The starting design is a 64-residue minibinder set against a gamma-butyrobetaine hydroxylase-like N-terminal domain-containing protein. All the structures and binding effects we will follow are computed, and none is measured.

Target sequence: MNLPEEIRLNSEHDLLKIRYVNQEYHLPAEFLRVYSPSAEVRGHGIGQETLQTGKRTVTITDLEAVGNYALKIVFSDGHDSGLYGWAYLQYLSENQDALWQDYLKRLAIAGETREFDSTPKKSSGCGSGGCHHK

Starting binder: MKKLRFLYLRIRRRGGRLYYYVIDKDGKIYEAWFDDNDLPHMRELDPNEGIEAEEYREILEEIQ

This is the structural model for those sequences.
Amino acid sequence: MNLPEEIRLNSEHDLLKIRYVNQEYHLPAEFLRVYSPSAEVRGHGIGQETLQTGKRTVTITDLEAVGNYALKIVFSDGHDSGLYGWAYLQYLSENQDALWQDYLKRLAIAGETREFDSTPKKSSGCGSGGCHHK
Amino acid sequence: MKKLRFLYLRIRRRGGRLYYYVIDKDGKIYEAWFDDNDLPHMRELDPNEGIEAEEYREILEEIQ
């Protein structure tokens, strides 16, 4: 497990730059948001993860060090319950491309998108089986 | 105690302890660390106190 030497945001707050001794990684805020280690996203066990959708425009508003072992990230959509341990940040950094492709695949399988949808929810239509009864 | 939220963080390991050097939104520079009971300790650095203050000022302009 490596500790980061430096963590910073770009000027648009949509990219977290993490520098280690020999490498620097650039993690989009959306990527961090959809892989948040919070109970809301990860759940309480394997297979209980909640697919995060509509997060394309999410940015990071604040960062906070939590003990000697984690970074708390505050996102523009109000999500602030994810504590990113140093090992988890390194894991995300080293596996970013594969994890991102897995996320896009899960979106496609679920028929969901990265786009925020402010349309009020309905009890009918495709969401309840209107487009498919399955 | 002032809320420690930041846009820049530098981590230094000294004597087996992690020290955090952070720059807040007002440009103030803090040194922070957690003791063995996870209690936070923090002090504001004088911007003229050593070479690190100058480096932090330059970085603050970049992340503006």
């Amino acid at each position: 497990m490596n500790l980061p030497e430096e963590i910073r945001l770009n000027s648009e707050h949509d990219l977290l730059k993490i520098r280690y001794v020999n490498q620097e990684y650039h993690l989009p805020a959306e990527f961090l948001r959809v892989y948040s280690p919070s109970a809301e996203v990860r759940g309480h066990g394997i297979g209980q993860e909640t697919l995060q959708t509509g997060k394309r425009t999410v940015t990071i508003t604040d960062l906070e060090a939590v003990g000697n072992y984690a970074l708390k990230i505050v996102f523009s959509d109000g999500h602030d319950s994810g504590l990113y341990g140093w090992a988890y940040l390194q894991y995300l950094s080293e596996n970013q491309d594969a994890l991102w492709q897995d996320y896009l695949k899960r979106l496609a399988i679920a028929g969901e998108t990265r786009e925020f949808d402010s349309t009020p929810k309905k009890s009918s239509g495709c969401g309840s089986g209107g487009c498919h009864h399955k | 105690m002032k809320k420690l939220r930041f846009l820049y963080l530098r981590i230094r390991r000294r004597g087996g302890r992690l020290y955090y050097y952070v720059i807040d939104k007002d440009g103030k520079i803090y040194e922070a660390w957690f003791d063995d009971n996870d209690l936070p300790h923090m002090r504001e650095l004088d911007p003229n106190e050593g070479i690190e203050a100058e480096e932090y000022r330059e970085i603050l302009e970049e992340i503006q």

The binder's first strand pairs with a target strand: its L7, L9 and I11 make backbone hydrogen bonds to target L9, I7 and E5, respectively. Just before that strand, binder F6 nestles against target L63, E64, A65 and L71. Binder L18, Y20, F34 and D38 gather around the target's G67 to Y69 turn. Salt bridges link binder R5 and K25 to target D62, and binder E62 to target R8. Each variant is made from, and compared with, the best design so far, the incumbent.

## Positions 5, 34 and 62

We begin with R to M at position 5, F to Y at position 34 and E to S at position 62, and predicted affinity is about unchanged. M5 still rests on target D62, but the salt bridges to target D62 and R8 disappear, while Y34 gains a hydrogen bond to the backbone of target A65. Gains and losses may cancel. The starting design stays.

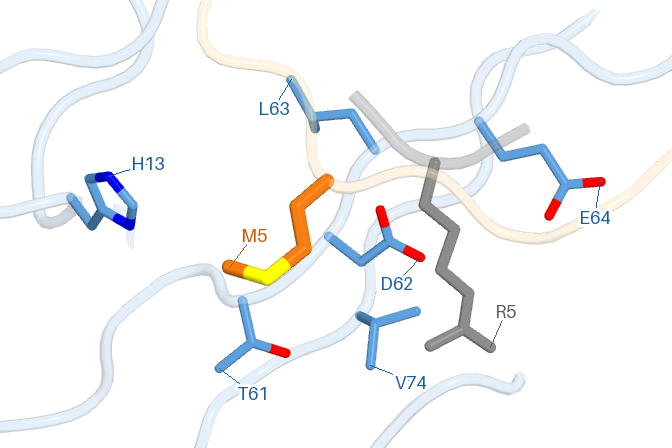
R to M at position 5 is shown near target D62 and E64, with the old side chain gray, the new one orange and target residues blue. Here and below, any dashes link polar atoms that lie close in one sampled model; the discussion ignores those that don't recur across predictions.

## Positions 9, 12 and 64

With L to R at position 9, R to P at position 12 and Q to R at position 64, the design ranks far worse. It can no longer be placed reliably on the target. Binder L9 lay against target I7, whereas the other two only grazed the surface. A charge at that nonpolar contact or a proline in the strand could each be responsible.

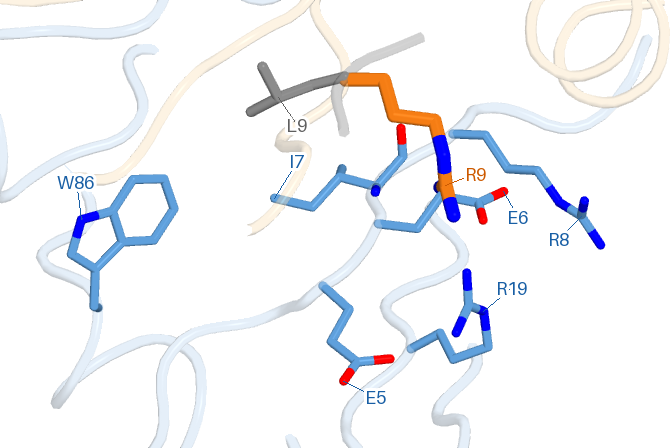
L to R at position 9, overlaid on the earlier pose, is shown near target I7 and W86.

## Position 9

On its own, L to H at position 9 sharply decreases predicted affinity. No dependable bound arrangement emerges. Histidine could in principle make the same backbone hydrogen bond, so the likely problem is a polar ring where leucine gave target I7 a hydrophobic partner.

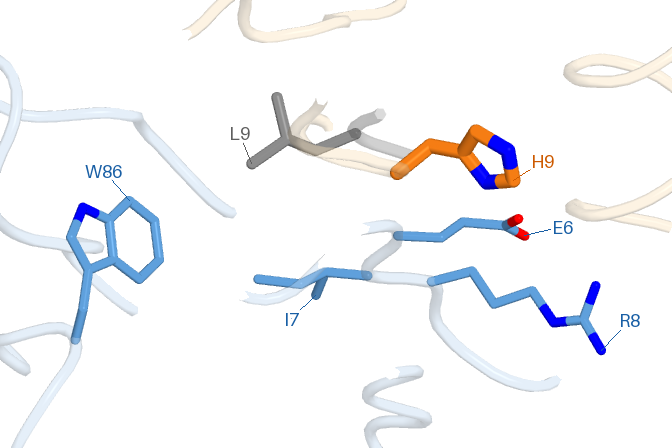
L to H at position 9, overlaid on the earlier pose, appears with target E6, I7, R8 and W86.

## Position 8

Y to S at position 8 gives a much poorer predicted binder. The tyrosine lay across target E6 and R8 and hydrogen-bonded to E6; with serine, the binder's placement is uncertain. Serine keeps a hydroxyl, but probably lacks the reach and surface to cover those long side chains.

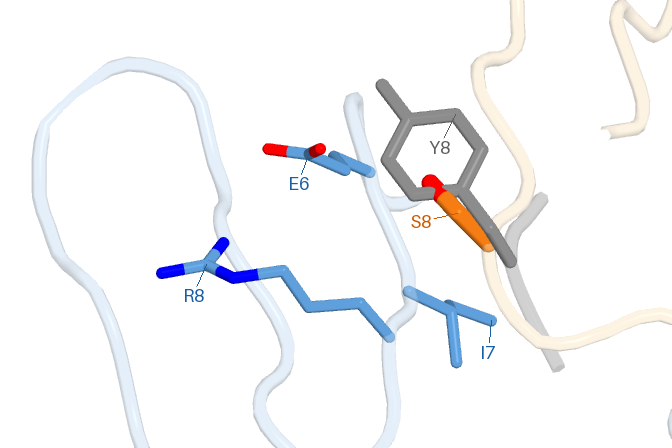
Y to S at position 8 is drawn beside target E6, I7 and R8.

## Position 7

The mutation L to K at position 7 is predicted to diminish binding. Leucine touched target H13 and paired its backbone with target L9, and the lysine variant has no well-defined position. A flexible, charged side chain may unsettle this end of the strand pairing.

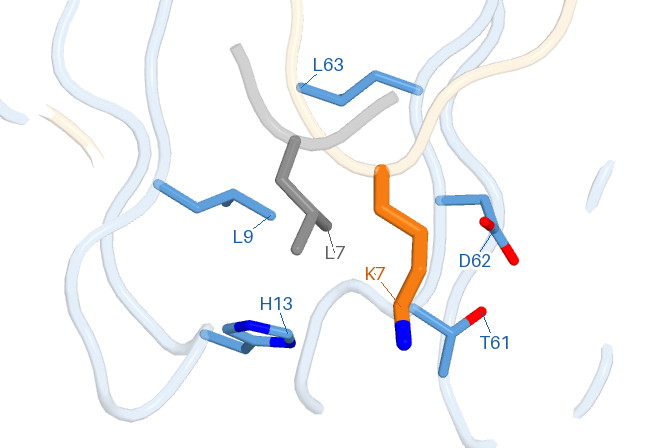
L to K at position 7, superimposed on the earlier pose, is shown near target L9, H13 and L63.

## Position 30

Next is Y to F at position 30, and predicted affinity increases greatly. Neither residue, on the binder's third strand, makes lasting contact with the target. Elsewhere, binder E62 now leans on target R8, and binder L7 loses its contact with target H13. Removing the hydroxyl may help the binder's own packing, but the contacts do not explain so large a gain. This variant becomes the incumbent.

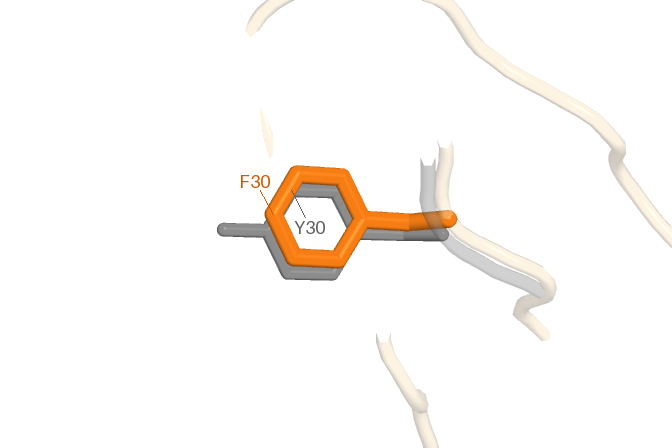
Y to F at position 30 is shown with no target residue close enough to draw.

## Position 7

With L to P at position 7, the design is predicted to bind far more weakly. The backbone hydrogen bond to target L9 gives way to an uncertain complex. Proline has no amide hydrogen and restricts the backbone, so it plausibly disrupts strand pairing.

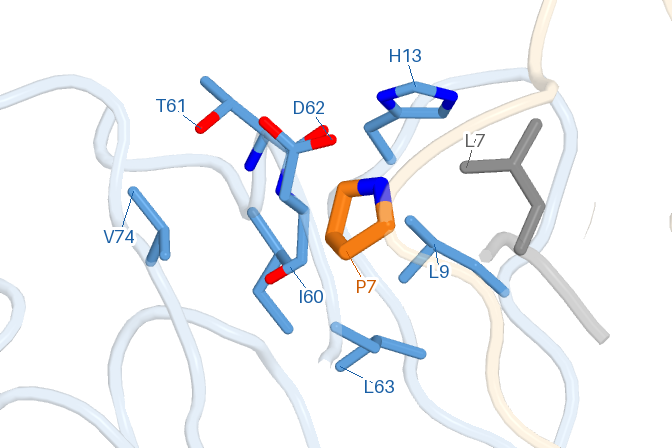
L to P at position 7, laid onto the earlier pose, appears near target L9, H13 and L63.

## Position 63

Changing I to L at position 63 makes the design rank worse. The isoleucine, in the binder's helix, only brushed target R8 through S11 and H13. Leucine keeps no consistent contact, and neighboring binder E62 stops resting on target R8. Side-chain shape here may help position the end of the helix.

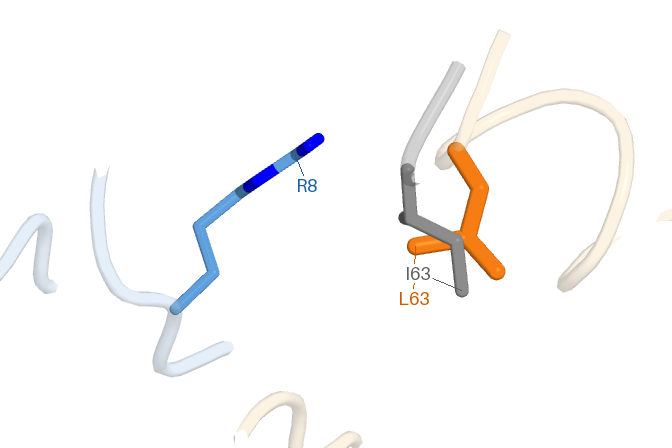
I to L at position 63 is shown near target R8, with the old binder laid onto the new pose.

## Position 62

E to L at position 62 causes a large decrease in predicted affinity. In the incumbent, this glutamate forms salt bridges with target R8 and K17 and a backbone hydrogen bond with target S11. Leucine holds none of them, suggesting that this basic patch favors an acid. Serine was tolerated earlier, but it came with other mutations, in a design where E62 was less extensively engaged.

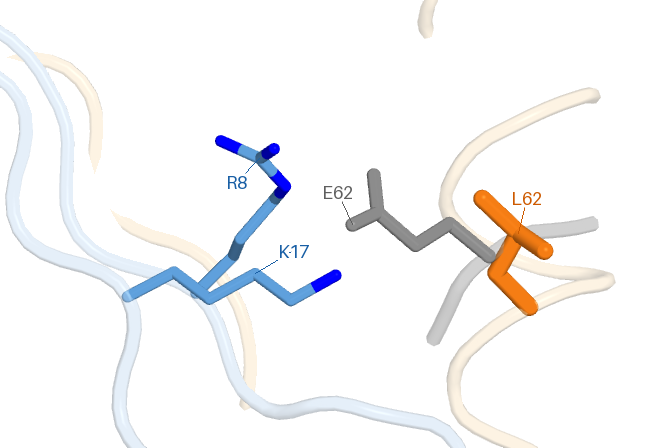
E to L at position 62 is drawn with target R8 and K17.

## Positions 5, 8 and 34

Together, R to I at position 5, Y to F at position 8 and F to Y at position 34 make a far poorer predicted binder. I5 touches target D62 without the salt bridge. F8 still covers target E6 and R8 but cannot hydrogen-bond to E6, and the ring at 34 moves from target G67 to N68. Binder R10 also approaches the like-charged target R19. Lost polar interactions may matter, though we cannot single out one mutation.

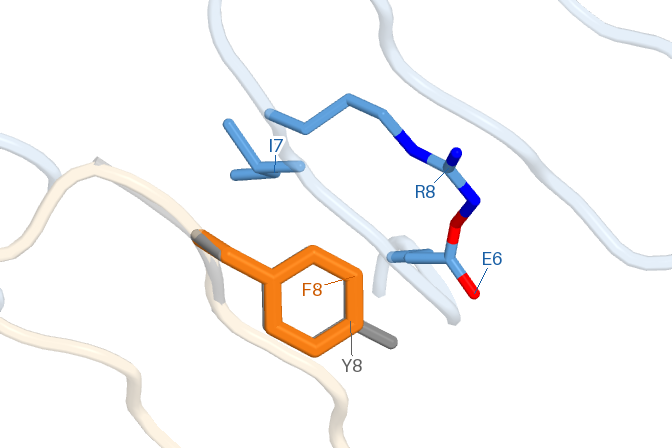
Y to F at position 8 appears beside target E6, I7 and R8.

## Positions 43, 46 and 48

The combination of R to I at position 43, D to P at position 46 and N to G at position 48 is predicted to boost binding. None of these sites steadily touches the target, before or after, so the contacts offer no explanation. Isoleucine suits a strand, and proline and glycine can suit a loop, so the fold may benefit. All three join F30 in the new incumbent.

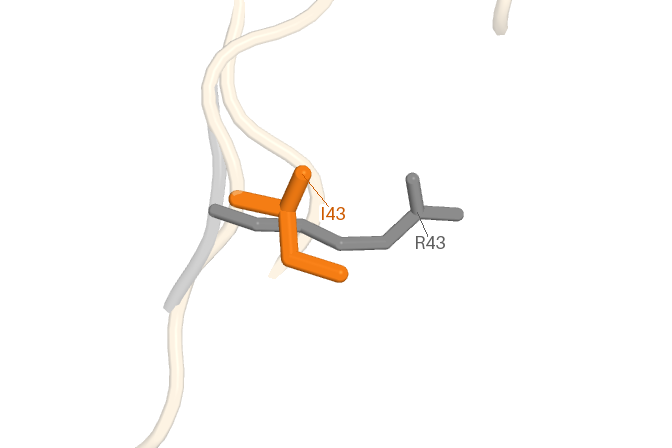
R to I at position 43 is shown without target residues, none being near enough.

## Positions 8, 11 and 34

Now take Y to H at position 8, I to Y at position 11 and F to T at position 34: the variant ranks far worse. Its placement is unreliable. Previously, Y8 covered target E6 and R8, I11 fitted against target P4 and W86, and F34 lay on target G67. Tyrosine might crowd the I11 site while the smaller residues give up surface, but these effects are not separated.

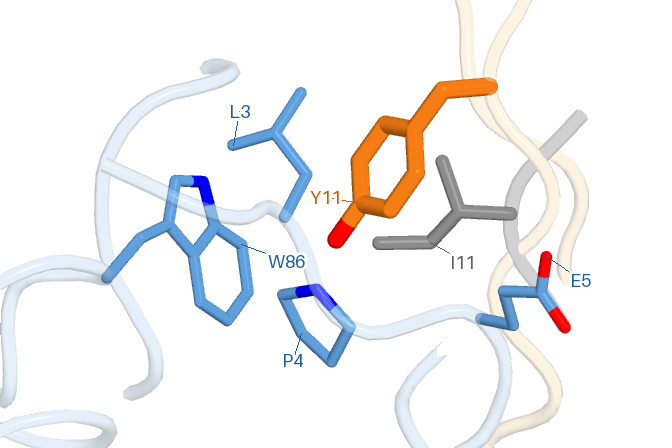
I to Y at position 11 is drawn among target L3, P4, E5 and W86.

## Positions 5, 34 and 62

A variant with R to Y at position 5, F to H at position 34 and E to N at position 62 is predicted to bind much more weakly. Y5 reaches target D62 as well as E64, and H34 reaches target N68 as well as G67. N62, however, loses the bridges to target R8 and K17 and the bond to S11. Binder Y20 and K25 gain contacts, while binder L4 stops packing against target A65 and binder K3 nears the like-charged target K72. The additions apparently do not repay the losses.

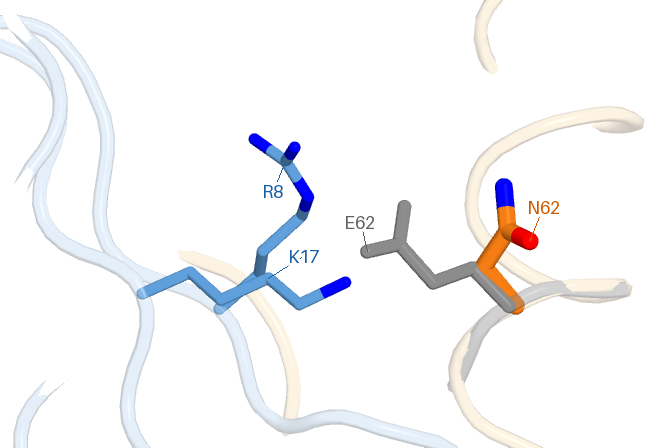
E to N at position 62 is shown with target R8 and K17.

## Position 8

After Y to E at position 8, predicted affinity decreases steeply. The complex is too uncertain to read contacts from. Glutamate removes the ring that covered target E6 and R8, and although it could attract R8, it might also repel E6. As with serine, the missing aromatic surface is a likely cause.

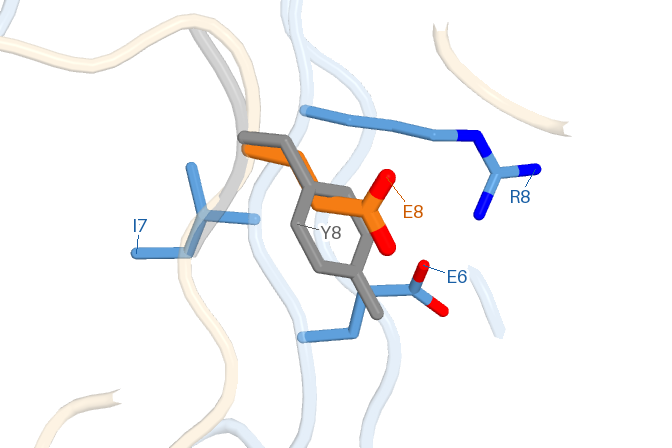
Y to E at position 8 is pictured near target E6, I7 and R8.

## Positions 4, 38 and 62

L to K at position 4, D to E at position 38 and E to K at position 62 are together predicted to diminish binding greatly. K4 loses leucine's packing and backbone bond with target A65, E38 lets go of target Y69, and K62 puts a positive charge near target R8. Binder R5 and K25 regain bridges to target D62, but binder R10 loses its bridge to target E6. The charge reversal is one plausible contributor among several.

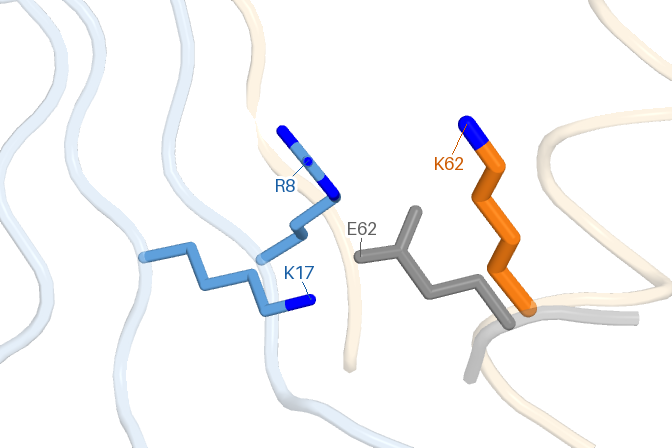
E to K at position 62 appears with target R8 and K17.

## Positions 12, 15 and 39

With R to F at position 12, G to D at position 15 and L to R at position 39, the design is predicted to bind more tightly. Neither the old nor the new residues hold a target contact. Elsewhere, binder R5 bridges to target D62 and binder F6 reaches target I7, while binder Y20 gives up target A65 and G67. The binder may be settling differently, through mutations we cannot credit individually. This becomes the incumbent.

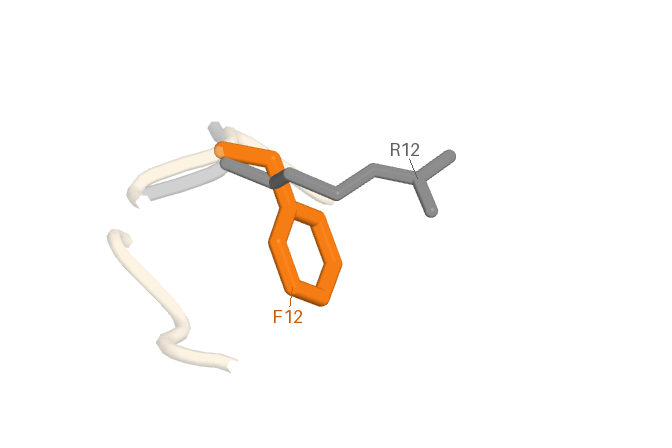
R to F at position 12 is shown with no target residue within drawing range.

## Positions 3, 7 and 59

Combining K to N at position 3, L to D at position 7 and I to Q at position 59 yields a much poorer predicted binder. N3 adds a hydrogen bond to target E64, D7 keeps the backbone bond to target L9, and Q59 loses a glancing contact with target R8. Binder R10 loses its bridge to target E6, and binder E62 its backbone bond to target S11. Aspartate, a poor strand former, may loosen the pairing, though it is not tested alone. The incumbent stands.

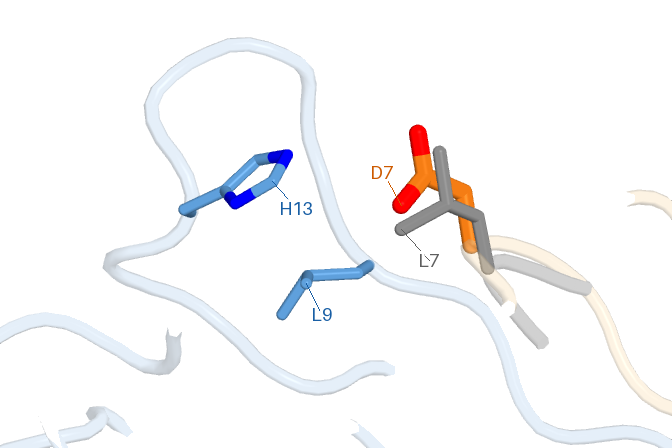
L to D at position 7 is drawn near target L9 and H13.

## What the target wants

The best design overall carries Y to F at position 30, the mutations at positions 43, 46 and 48, and those at positions 12, 15 and 39. It ranks far better than the start, and its interface is predicted with confidence.

Final binder: MKKLRFLYLRIFRRDGRLYYYVIDKDGKIFEAWFDDNDRPHMIELPPGEGIEAEEYREILEEIQ

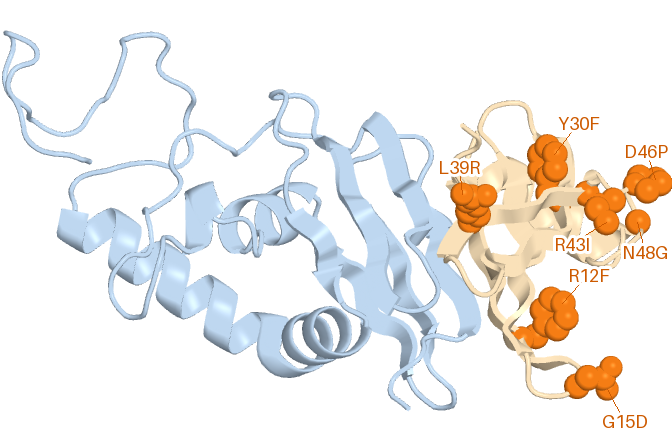
The final complex shows the target in pale blue and the binder in pale orange, with side chains that differ from the start as orange spheres.

The predictions favor a binder strand paired with target E5 to L9. Along it, they prefer leucine at 7, tyrosine at 8 to cover target E6 and R8, and leucine at 9 against target I7. The best design also keeps hydrophobic I11 against target P4 and W86, aromatic F6 against target I7, L63 and L71, and aromatic F34 over target A65 to N68, although none of these is tested alone.

Around that core, the models favor complementary charges: most clearly binder E62 facing target R8 and K17, with isoleucine beside it at 63. Binder R10 and R5 meet target E6 and D62, though the R5 bridge comes and goes.

The predictions argue against charge or proline at 7, polar residues at 9, replacing the tyrosine at 8, and a hydrophobic or positive residue at 62. Every computed improvement comes from positions without steady target contact, so they favor preserving this binding face and refining the fold behind it.